# Fitting an antibody Fv to a bacterial CPCC domain

The surface covered by this antibody Fv consisted mostly of loops, mixing acidic side chains, aromatic rings and exposed glycine backbone. It belonged to a bacterial cysteine-rich CPCC domain-containing protein. All structures and binding effects described here were computed, not measured.

Target: MMKKGEYLCPCCMNYSLSTEREYEVCSICGWEDDPVQFDDPDFYGGANQMSLNDARKCFEKYTNINCKKIKA

Starting design: VH: QVQLVQSGAEVKKPGSSVKVSCKASGGTFSKFVLSWVRQAPGQGLEYLGWIDISFGKTKYNEKFKGRVTITADKSTSTAYMELSSLRSEDTAVYYCARLSWKFPREEDPEDYWGQGTMVTVSS VL: DVVMTQSPLSLPVTLGQPASISCRSSQSLVTSGGNTYLYWFQQRPGQSPRRLIYKGSNRDSGVPDRFSGSGSGTDFTLKISRVEAEDVGVYYCMQGPQFPPTFGQGTKLEIK

Co-folded model of the target and the binder:
Amino acid sequence: MMKKGEYLCPCCMNYSLSTEREYEVCSICGWEDDPVQFDDPDFYGGANQMSLNDARKCFEKYTNINCKKIKA
Amino acid sequence: QVQLVQSGAEVKKPGSSVKVSCKASGGTFSKFVLSWVRQAPGQGLEYLGWIDISFGKTKYNEKFKGRVTITADKSTSTAYMELSSLRSEDTAVYYCARLSWKFPREEDPEDYWGQGTMVTVSS
Amino acid sequence: DVVMTQSPLSLPVTLGQPASISCRSSQSLVTSGGNTYLYWFQQRPGQSPRRLIYKGSNRDSGVPDRFSGSGSGTDFTLKISRVEAEDVGVYYCMQGPQFPPTFGQGTKLEIK
């Protein structure tokens, strides 16, 4: 059975992306696949409002990444 | 070698807009992430925003929300920064720069700066 | 925004002597992955800024080895082991992990 999309979203780990490192927005969790944040999960200066690691924690708790006050 | 050449100095009235250009030569322009930084006379540096040219993705310093627009034209290898609703406090030298603060995994993060464009806003 | 505080703001130095510039951030610049997003820039009189140091301690290509960066957390130092006449200018630290990147107020290095 073919998975939806060919690439894992690095935040929620669903196969929701058709590209990698190209700012595609995951339809499941809302993570924007910034090339720098993909390679450096603690980087805060990319397209998203938080680091990938913070977004992972946010998604684990709330099933989206609209968290506020996520601490590094 | 990458070179960034900016448009010439401008004198503007308050309430108007300015659009500064930054033409690149060398390297692969479509793969650049370019930043815009300004420096008021006798002052330090202030970050405006960036553009990832491959994807047209931008991010702006909230201080300038609604007033700054950064664009790029791949066909001419030129990036632009437009600042609207100018105030006297916007008097500064505006720089475009290729900075590696995003840390592309495979690159030596050398930076390249344009020569700067003086924008004077006087009433 | 992360506040970056430099000291001293003015640094007169005798040629051949060492110089040290301090930069302090209002919050940690070291991530759980061990990366330090602290940068040092030099702006010679009448010139555009030039990056000297990236990720806390790494020299950019072509930067003399008399320049070194150190520190972690919130306290960082740029050292020049033997100041030369060409080192005159203003030095800025910058943090990059938090958006927007923010700069220190600058340290003017002069030959006395």

Numbering runs sequentially along each chain, not by an antibody scheme. Binder residues are marked VH or VL; all others are the target's. Each mutant was built on and compared with the incumbent, the best design so far.

## Mutant 1

Arginine went in place of VH Ser54, which lacked steady contact; leucine in place of VL Pro97, whose backbone hydrogen-bonded to Tyr44 and Gly45; and tyrosine in place of VL Gln98, which touched Tyr44. Predicted binding improved, making this the incumbent.

The leucine kept the backbone bonds and settled against Phe43 and Tyr44, the tyrosine stayed on Tyr44, and the arginine grazed Glu22. Better coverage of the aromatic rings may have helped, though no mutation was isolated.

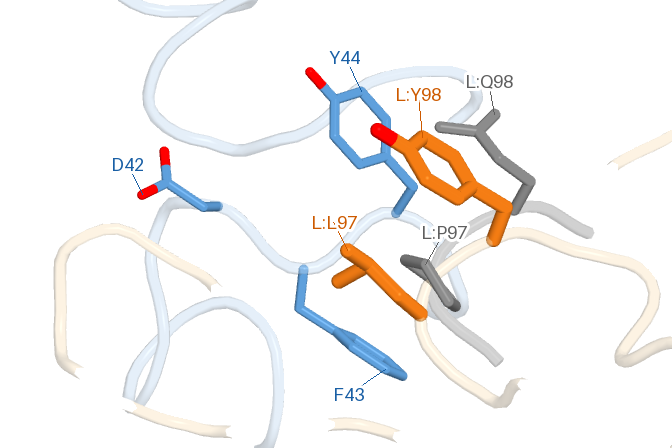
Leucine and tyrosine (orange) in place of VL Pro97 and VL Gln98 (gray), with target Asp42, Phe43 and Tyr44 (blue). The close-ups each come from a single predicted structure, whose polar contacts are dashed; the discussion ignores those that don't recur across predictions.

## Mutant 2

This mutant had tyrosine in place of VH Phe55, which lay against Glu22 and Tyr23, and phenylalanine in place of VH Lys57, which touched Tyr23 and salt-bridged Glu32. The pair was computed to be unfavorable. Both rings kept those neighbors, and the phenylalanine reached Ala47, but this probably could not repay the lost salt bridge.

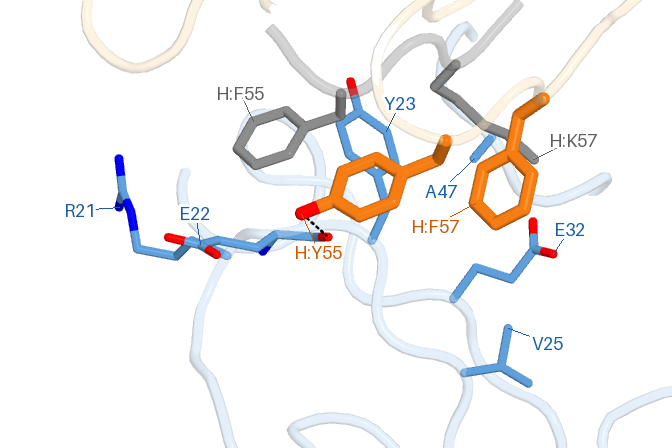
Tyrosine in place of VH Phe55 and phenylalanine in place of VH Lys57, near Glu22, Tyr23 and Glu32.

## Mutant 3

Phenylalanine went in place of VH Arg105 and lysine in place of VL Gly33; the old residues only brushed Asp39 and Asp42, respectively. The result was computed to be favorable and became the incumbent. The phenylalanine rested on Asp39 and Asp40, the lysine on Asp40 and Pro41. Fuller packing or a positive charge beside this acidic loop could explain the gain.

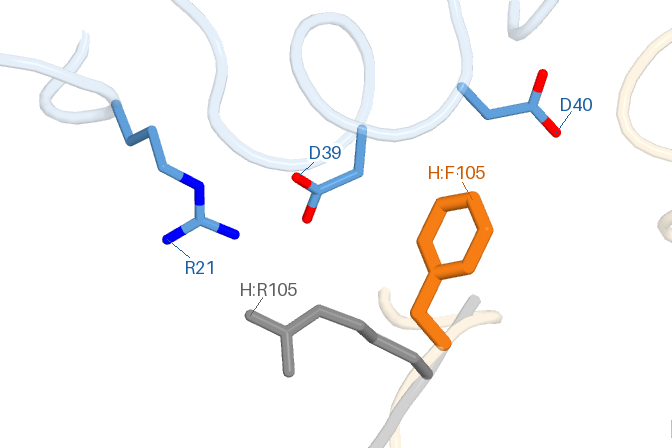
Phenylalanine in place of VH Arg105, with Arg21, Asp39 and Asp40.

## Mutant 4

Next came lysine in place of VH Arg54, which grazed Glu22, and glutamine in place of VH Phe103, which leaned on Val36. Predicted binding improved, and both were carried forward. Neither new residue touched the target steadily, so the contacts did not explain this.

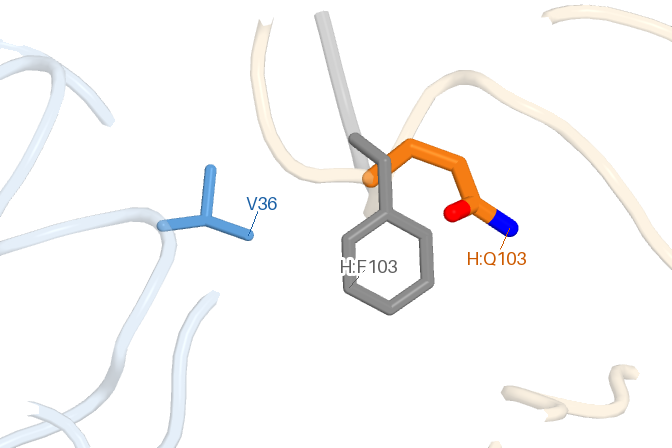
Glutamine in place of VH Phe103, with Val36.

## Mutant 5

Tyrosine went in place of VH Lys102, which hydrogen-bonded to Tyr23, salt-bridged Asp34 and touched Val36 and Phe43. Glycine returned in place of VL Lys33, a neighbor of Asp40 and Pro41. Predicted binding was reduced.

The tyrosine hydrogen-bonded to Tyr23 and Asp34 and packed broadly, while the glycine made no steady contact. Either the lost salt bridge or the lost VL packing could have been responsible.

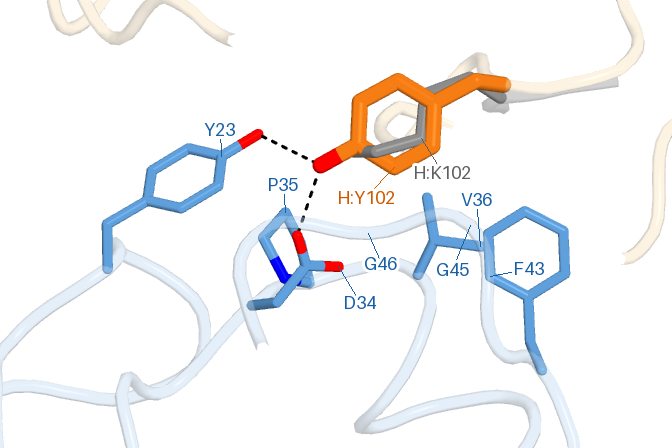
Tyrosine in place of VH Lys102, among Tyr23, Asp34, Val36 and Phe43.

## Mutant 6

The mutations were phenylalanine in place of VH Lys102, the partner of Tyr23 and Asp34, and tyrosine in place of VL Asn35, which hydrogen-bonded to Asp40. They were computed to be unfavorable. The phenylalanine met Phe43 and Gly45 and the tyrosine lay against Asp40, but the polar bonds at both positions vanished, a likely cost.

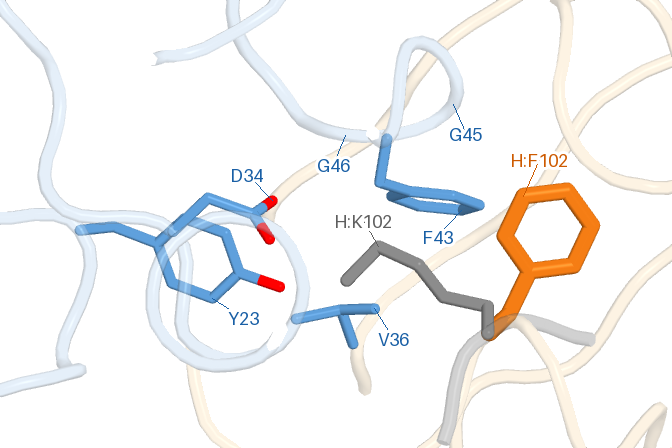
Phenylalanine in place of VH Lys102, with Tyr23, Asp34, Phe43 and Gly45.

## Mutant 7

Glutamine stood in place of VH Pro104, which skimmed Val36, and valine in place of VL Leu97, which touched Phe43 and bonded to the Tyr44 and Gly45 backbone. This reduced predicted binding. The valine kept those contacts and the glutamine reached Pro35, but VH Phe105 left Asp39. Removing proline may have loosened that VH loop.

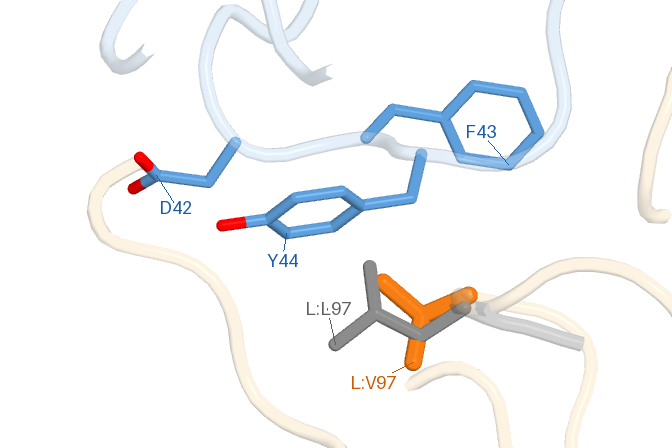
Valine in place of VL Leu97, beside Asp42, Phe43 and Tyr44.

## Mutant 8

Isoleucine went in place of VH Trp50, which hydrogen-bonded to the Gly45 backbone and covered Gly46 and Ala47; arginine in place of VH Lys57, the partner of Glu32; and methionine in place of VL Tyr37, which hydrogen-bonded to Asp40 and touched Phe43. Predicted binding was greatly reduced.

The complex could not be modelled reliably, leaving the new contacts unknown. Losing hydrogen-bonding aromatic residues from both chains was a plausible cause.

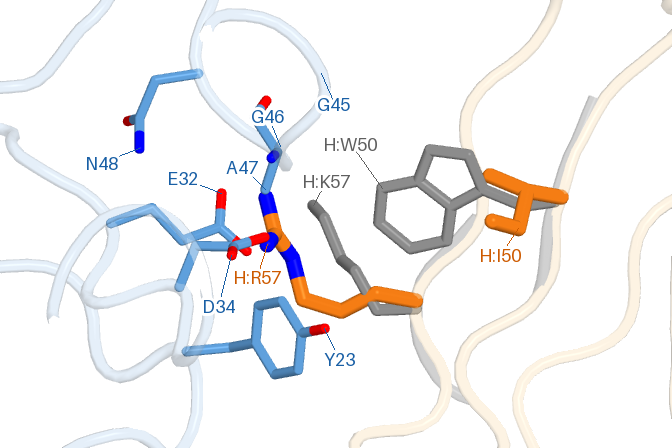
Isoleucine in place of VH Trp50 and arginine in place of VH Lys57, overlaid on the earlier pose with Glu32, Gly45 and Gly46.

## Mutant 9

This mutant carried valine in place of VH Trp101, which rested on Phe43 and Gly45, and phenylalanine in place of VL Tyr98, which touched Tyr44. Predicted binding was essentially unchanged, and the incumbent stayed. The valine only grazed Phe43 while the phenylalanine held Tyr44, suggesting that neither the large ring nor the hydroxyl was essential.

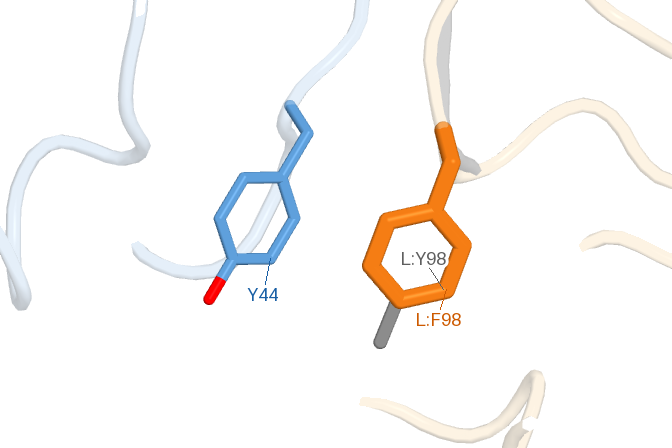
Phenylalanine in place of VL Tyr98, beside Tyr44.

## Mutant 10

Leucine went in place of VH Lys57 and phenylalanine in place of VH Lys102, the salt-bridge partners of Glu32 and Asp34. The combination was computed to be strongly unfavorable. The leucine still touched Tyr23 and Glu32, and the phenylalanine Phe43, but these nonpolar groups probably left the carboxylates poorly satisfied.

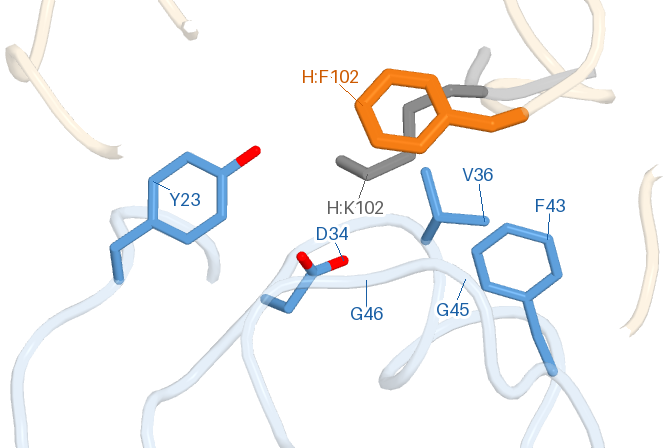
Phenylalanine in place of VH Lys102, near Tyr23, Asp34 and Phe43.

## Mutant 11

Tyrosine in place of VH Lys102, which bonded to Tyr23 and Asp34, came with alanine in place of VL Gly96, which brushed Phe43, and glutamine in place of VL Tyr98, which touched Tyr44. Predicted binding was reduced.

The tyrosine hydrogen-bonded to the same partners, and the VL contacts persisted. However, VH Trp101 left Gly45 and VH Phe105 left Asp39, while other contacts appeared. No single cause stood out.

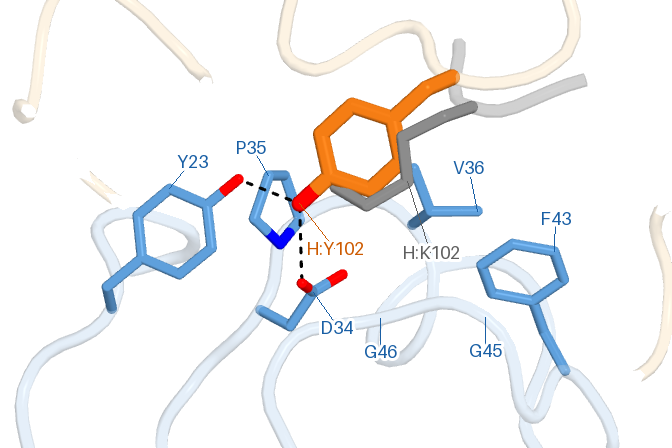
Tyrosine in place of VH Lys102, with Tyr23, Asp34, Pro35 and Phe43.

## Mutant 12

Isoleucine went in place of VL Tyr37, which engaged Asp40 and Phe43, and tryptophan in place of VL Tyr98, which lay on Tyr44. A large reduction in predicted binding followed. The tryptophan kept Tyr44 and reached Ala72, whereas the isoleucine had no steady contact. Losing the hydrogen bond and packing of VL Tyr37 seemed the likelier cause.

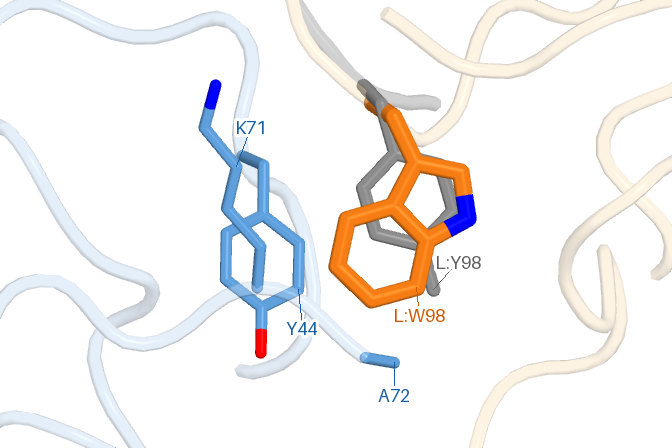
Tryptophan in place of VL Tyr98, with Tyr44, Lys71 and Ala72.

## Mutant 13

Serine stood in place of VH Trp50, which spanned Gly45 to Ala47, and asparagine in place of VH Phe105, which touched Asp39. This was computed to be highly unfavorable. The serine made no steady contact, and the asparagine merely skimmed Arg21 and Asp39. VH Lys102 also lost its bonds to Tyr23 and Asp34, so the smaller residues may have unsettled the wider interface.

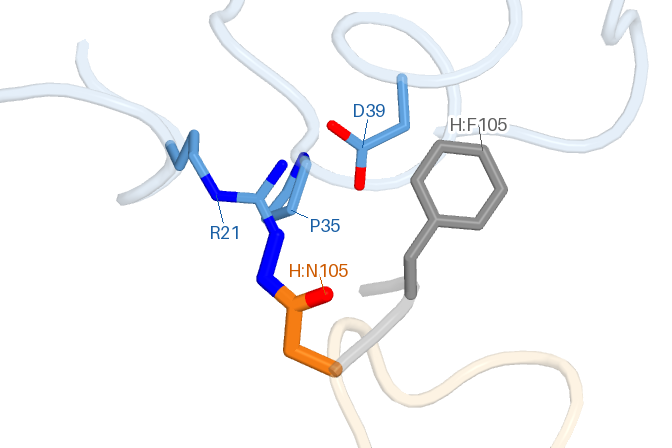
Asparagine in place of VH Phe105, with Arg21, Pro35 and Asp39, the old binder overlaid on the new pose.

## Mutant 14

Glutamine went in place of VL Ser32, which hydrogen-bonded to Asp42 through side chain and backbone, and threonine in place of VL Phe99, which brushed Tyr44 and Gly45. With predicted binding about unchanged, neither was kept. The glutamine retained only the backbone bond, and the threonine's contacts remained faint. A new bond from VL Lys33 to the Asp39 backbone may have offset losses, including the bond from VH Trp50 to Gly45.

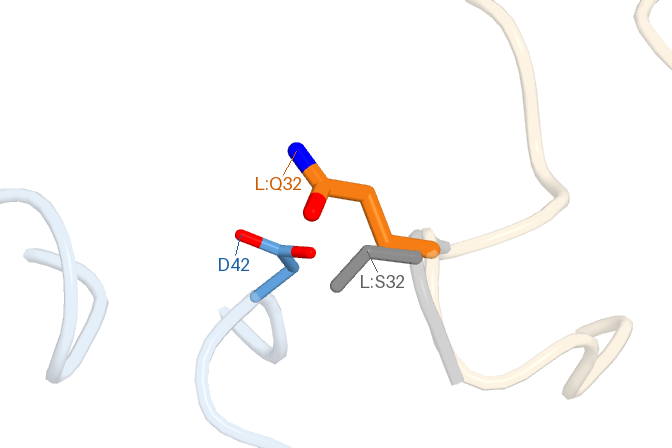
Glutamine in place of VL Ser32, beside Asp42.

## Mutant 15

The mutations were aspartate in place of VH Lys102, which salt-bridged Asp34, and phenylalanine in place of VL Thr31, which hydrogen-bonded to Asp40 and touched Asp42. Predicted binding was sharply reduced, and no dependable arrangement of the complex emerged. Repulsion from Asp34 and crowding near Asp40 were both possible reasons.

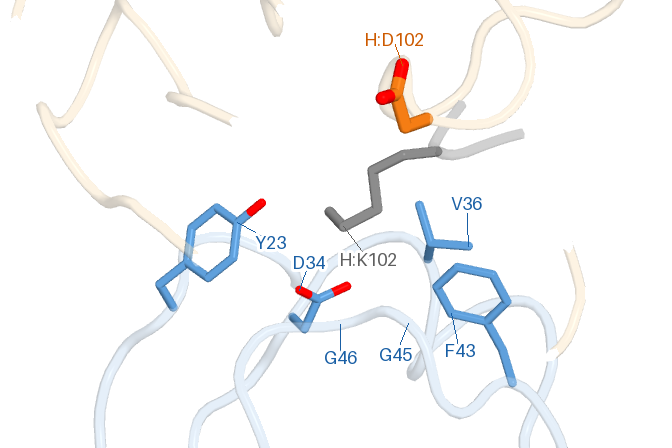
Aspartate in place of VH Lys102, overlaid on the earlier pose with Tyr23, Asp34 and Phe43.

## Mutant 16

Tyrosine went in place of both VH Trp50, which spanned Gly45 to Ala47, and VL Ser32, which bonded to Asp42, with arginine in place of VL Phe99, which grazed Tyr44 and Gly45. Together they were computed to be very unfavorable.

VH Tyr50 made only glancing contacts, and VL Tyr32 kept just the backbone bond. The arginine bonded to the Asn48 backbone, while VH Lys59 shifted from Gly46 and Asn48 to Ala47. A poorer fit along the glycine loop probably contributed.

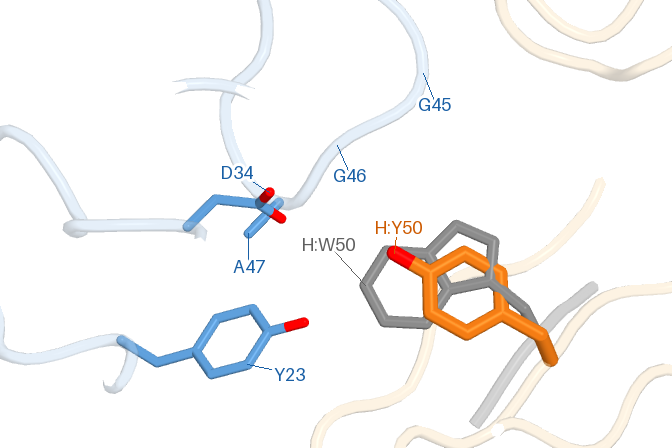
Tyrosine in place of VH Trp50, near Gly45, Gly46 and Ala47.

## Mutant 17

Tryptophan went in place of VH Phe32, which lacked steady contact, and tyrosine in place of VH Lys102, the partner of Tyr23 and Asp34. Predicted binding improved, giving a new incumbent.

The tyrosine hydrogen-bonded to both partners and nestled against Val36, Phe43 and Gly46, while VH Pro104 gained Pro35 and VH Phe105 moved from Asp39 to Glu22. The same tyrosine had appeared in mutants 5 and 11, so its companions apparently mattered. Those earlier VL mutations may have been costly, or the tryptophan, which made no steady contact, may have helped indirectly.

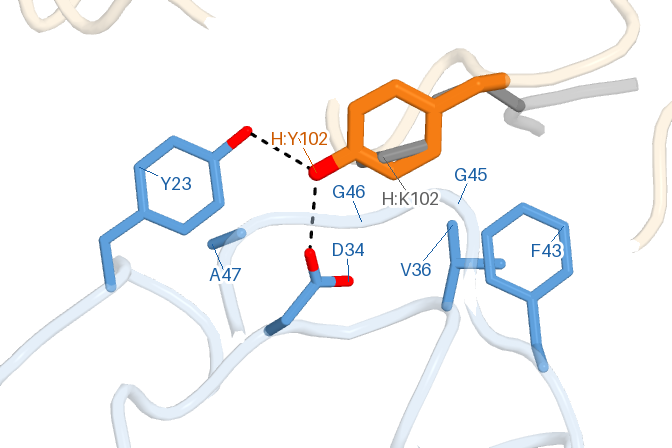
Tyrosine in place of VH Lys102, among Tyr23, Asp34, Val36, Phe43 and Gly46.

## Mutant 18

Isoleucine stood in place of VH Lys57, which salt-bridged Glu32 and touched Tyr23 and Ala47, and threonine in place of VH Pro104, which rested on Pro35. Predicted binding was greatly reduced. The isoleucine retained only Tyr23, the threonine brushed Arg21 and Asp39, and VH Phe105 left Glu22 and Tyr23. The missing charge and a looser loop may both have counted.

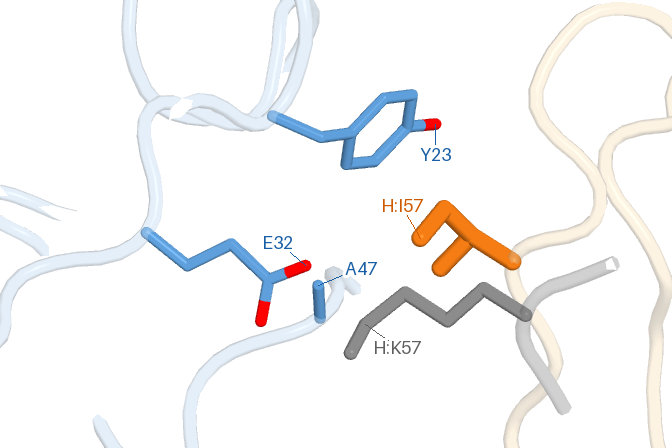
Isoleucine in place of VH Lys57, with Tyr23, Glu32 and Ala47.

## The final design

Mutant 17 was the best overall, with a confidently modelled interface and predicted binding much improved over the start. It had accumulated VH Trp32, VH Lys54, VH Tyr102, VH Gln103, VH Phe105, VL Lys33, VL Leu97 and VL Tyr98.

Final sequence: VH: QVQLVQSGAEVKKPGSSVKVSCKASGGTFSKWVLSWVRQAPGQGLEYLGWIDIKFGKTKYNEKFKGRVTITADKSTSTAYMELSSLRSEDTAVYYCARLSWYQPFEEDPEDYWGQGTMVTVSS VL: DVVMTQSPLSLPVTLGQPASISCRSSQSLVTSKGNTYLYWFQQRPGQSPRRLIYKGSNRDSGVPDRFSGSGSGTDFTLKISRVEAEDVGVYYCMQGLYFPPTFGQGTKLEIK

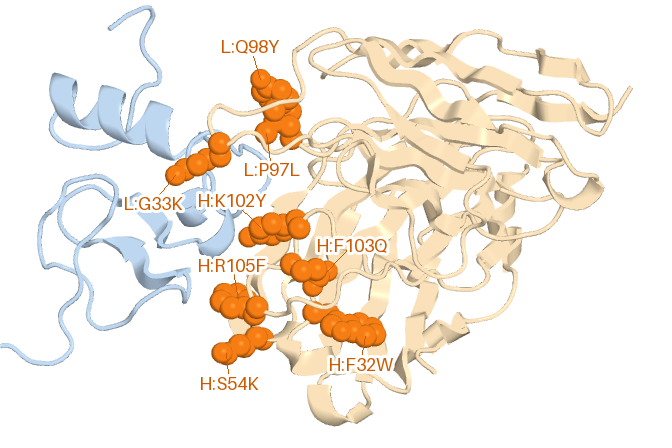
The final complex, with the target pale blue, the binder pale orange and side chains differing from the start as orange spheres.

## What this target wants from a binder

Because mutations came in groups, these preferences are inferences. In VH, the predictions favored tryptophan at 50 over the glycine loop, lysine at 57 against Glu32, and a hydrogen-bond donor at 102 reaching Tyr23 and Asp34: lysine or, in a suitable context, tyrosine. They also favored proline at 104 and phenylalanine at 105 beside Pro35.

In VL, they favored polar residues at 31 and 35 and lysine at 33 around Asp40, tyrosine at 37 bridging Asp40 and Phe43, leucine at 97 on Phe43, and tyrosine or phenylalanine at 98 on Tyr44. VH 101, VL 32 and VL 99 appeared more tolerant.

The predictions argued against shrinking VH Trp50 or VL Tyr37, replacing VH Pro104, and facing the target's carboxylates with nonpolar or acidic groups where a salt bridge or hydrogen bond had been.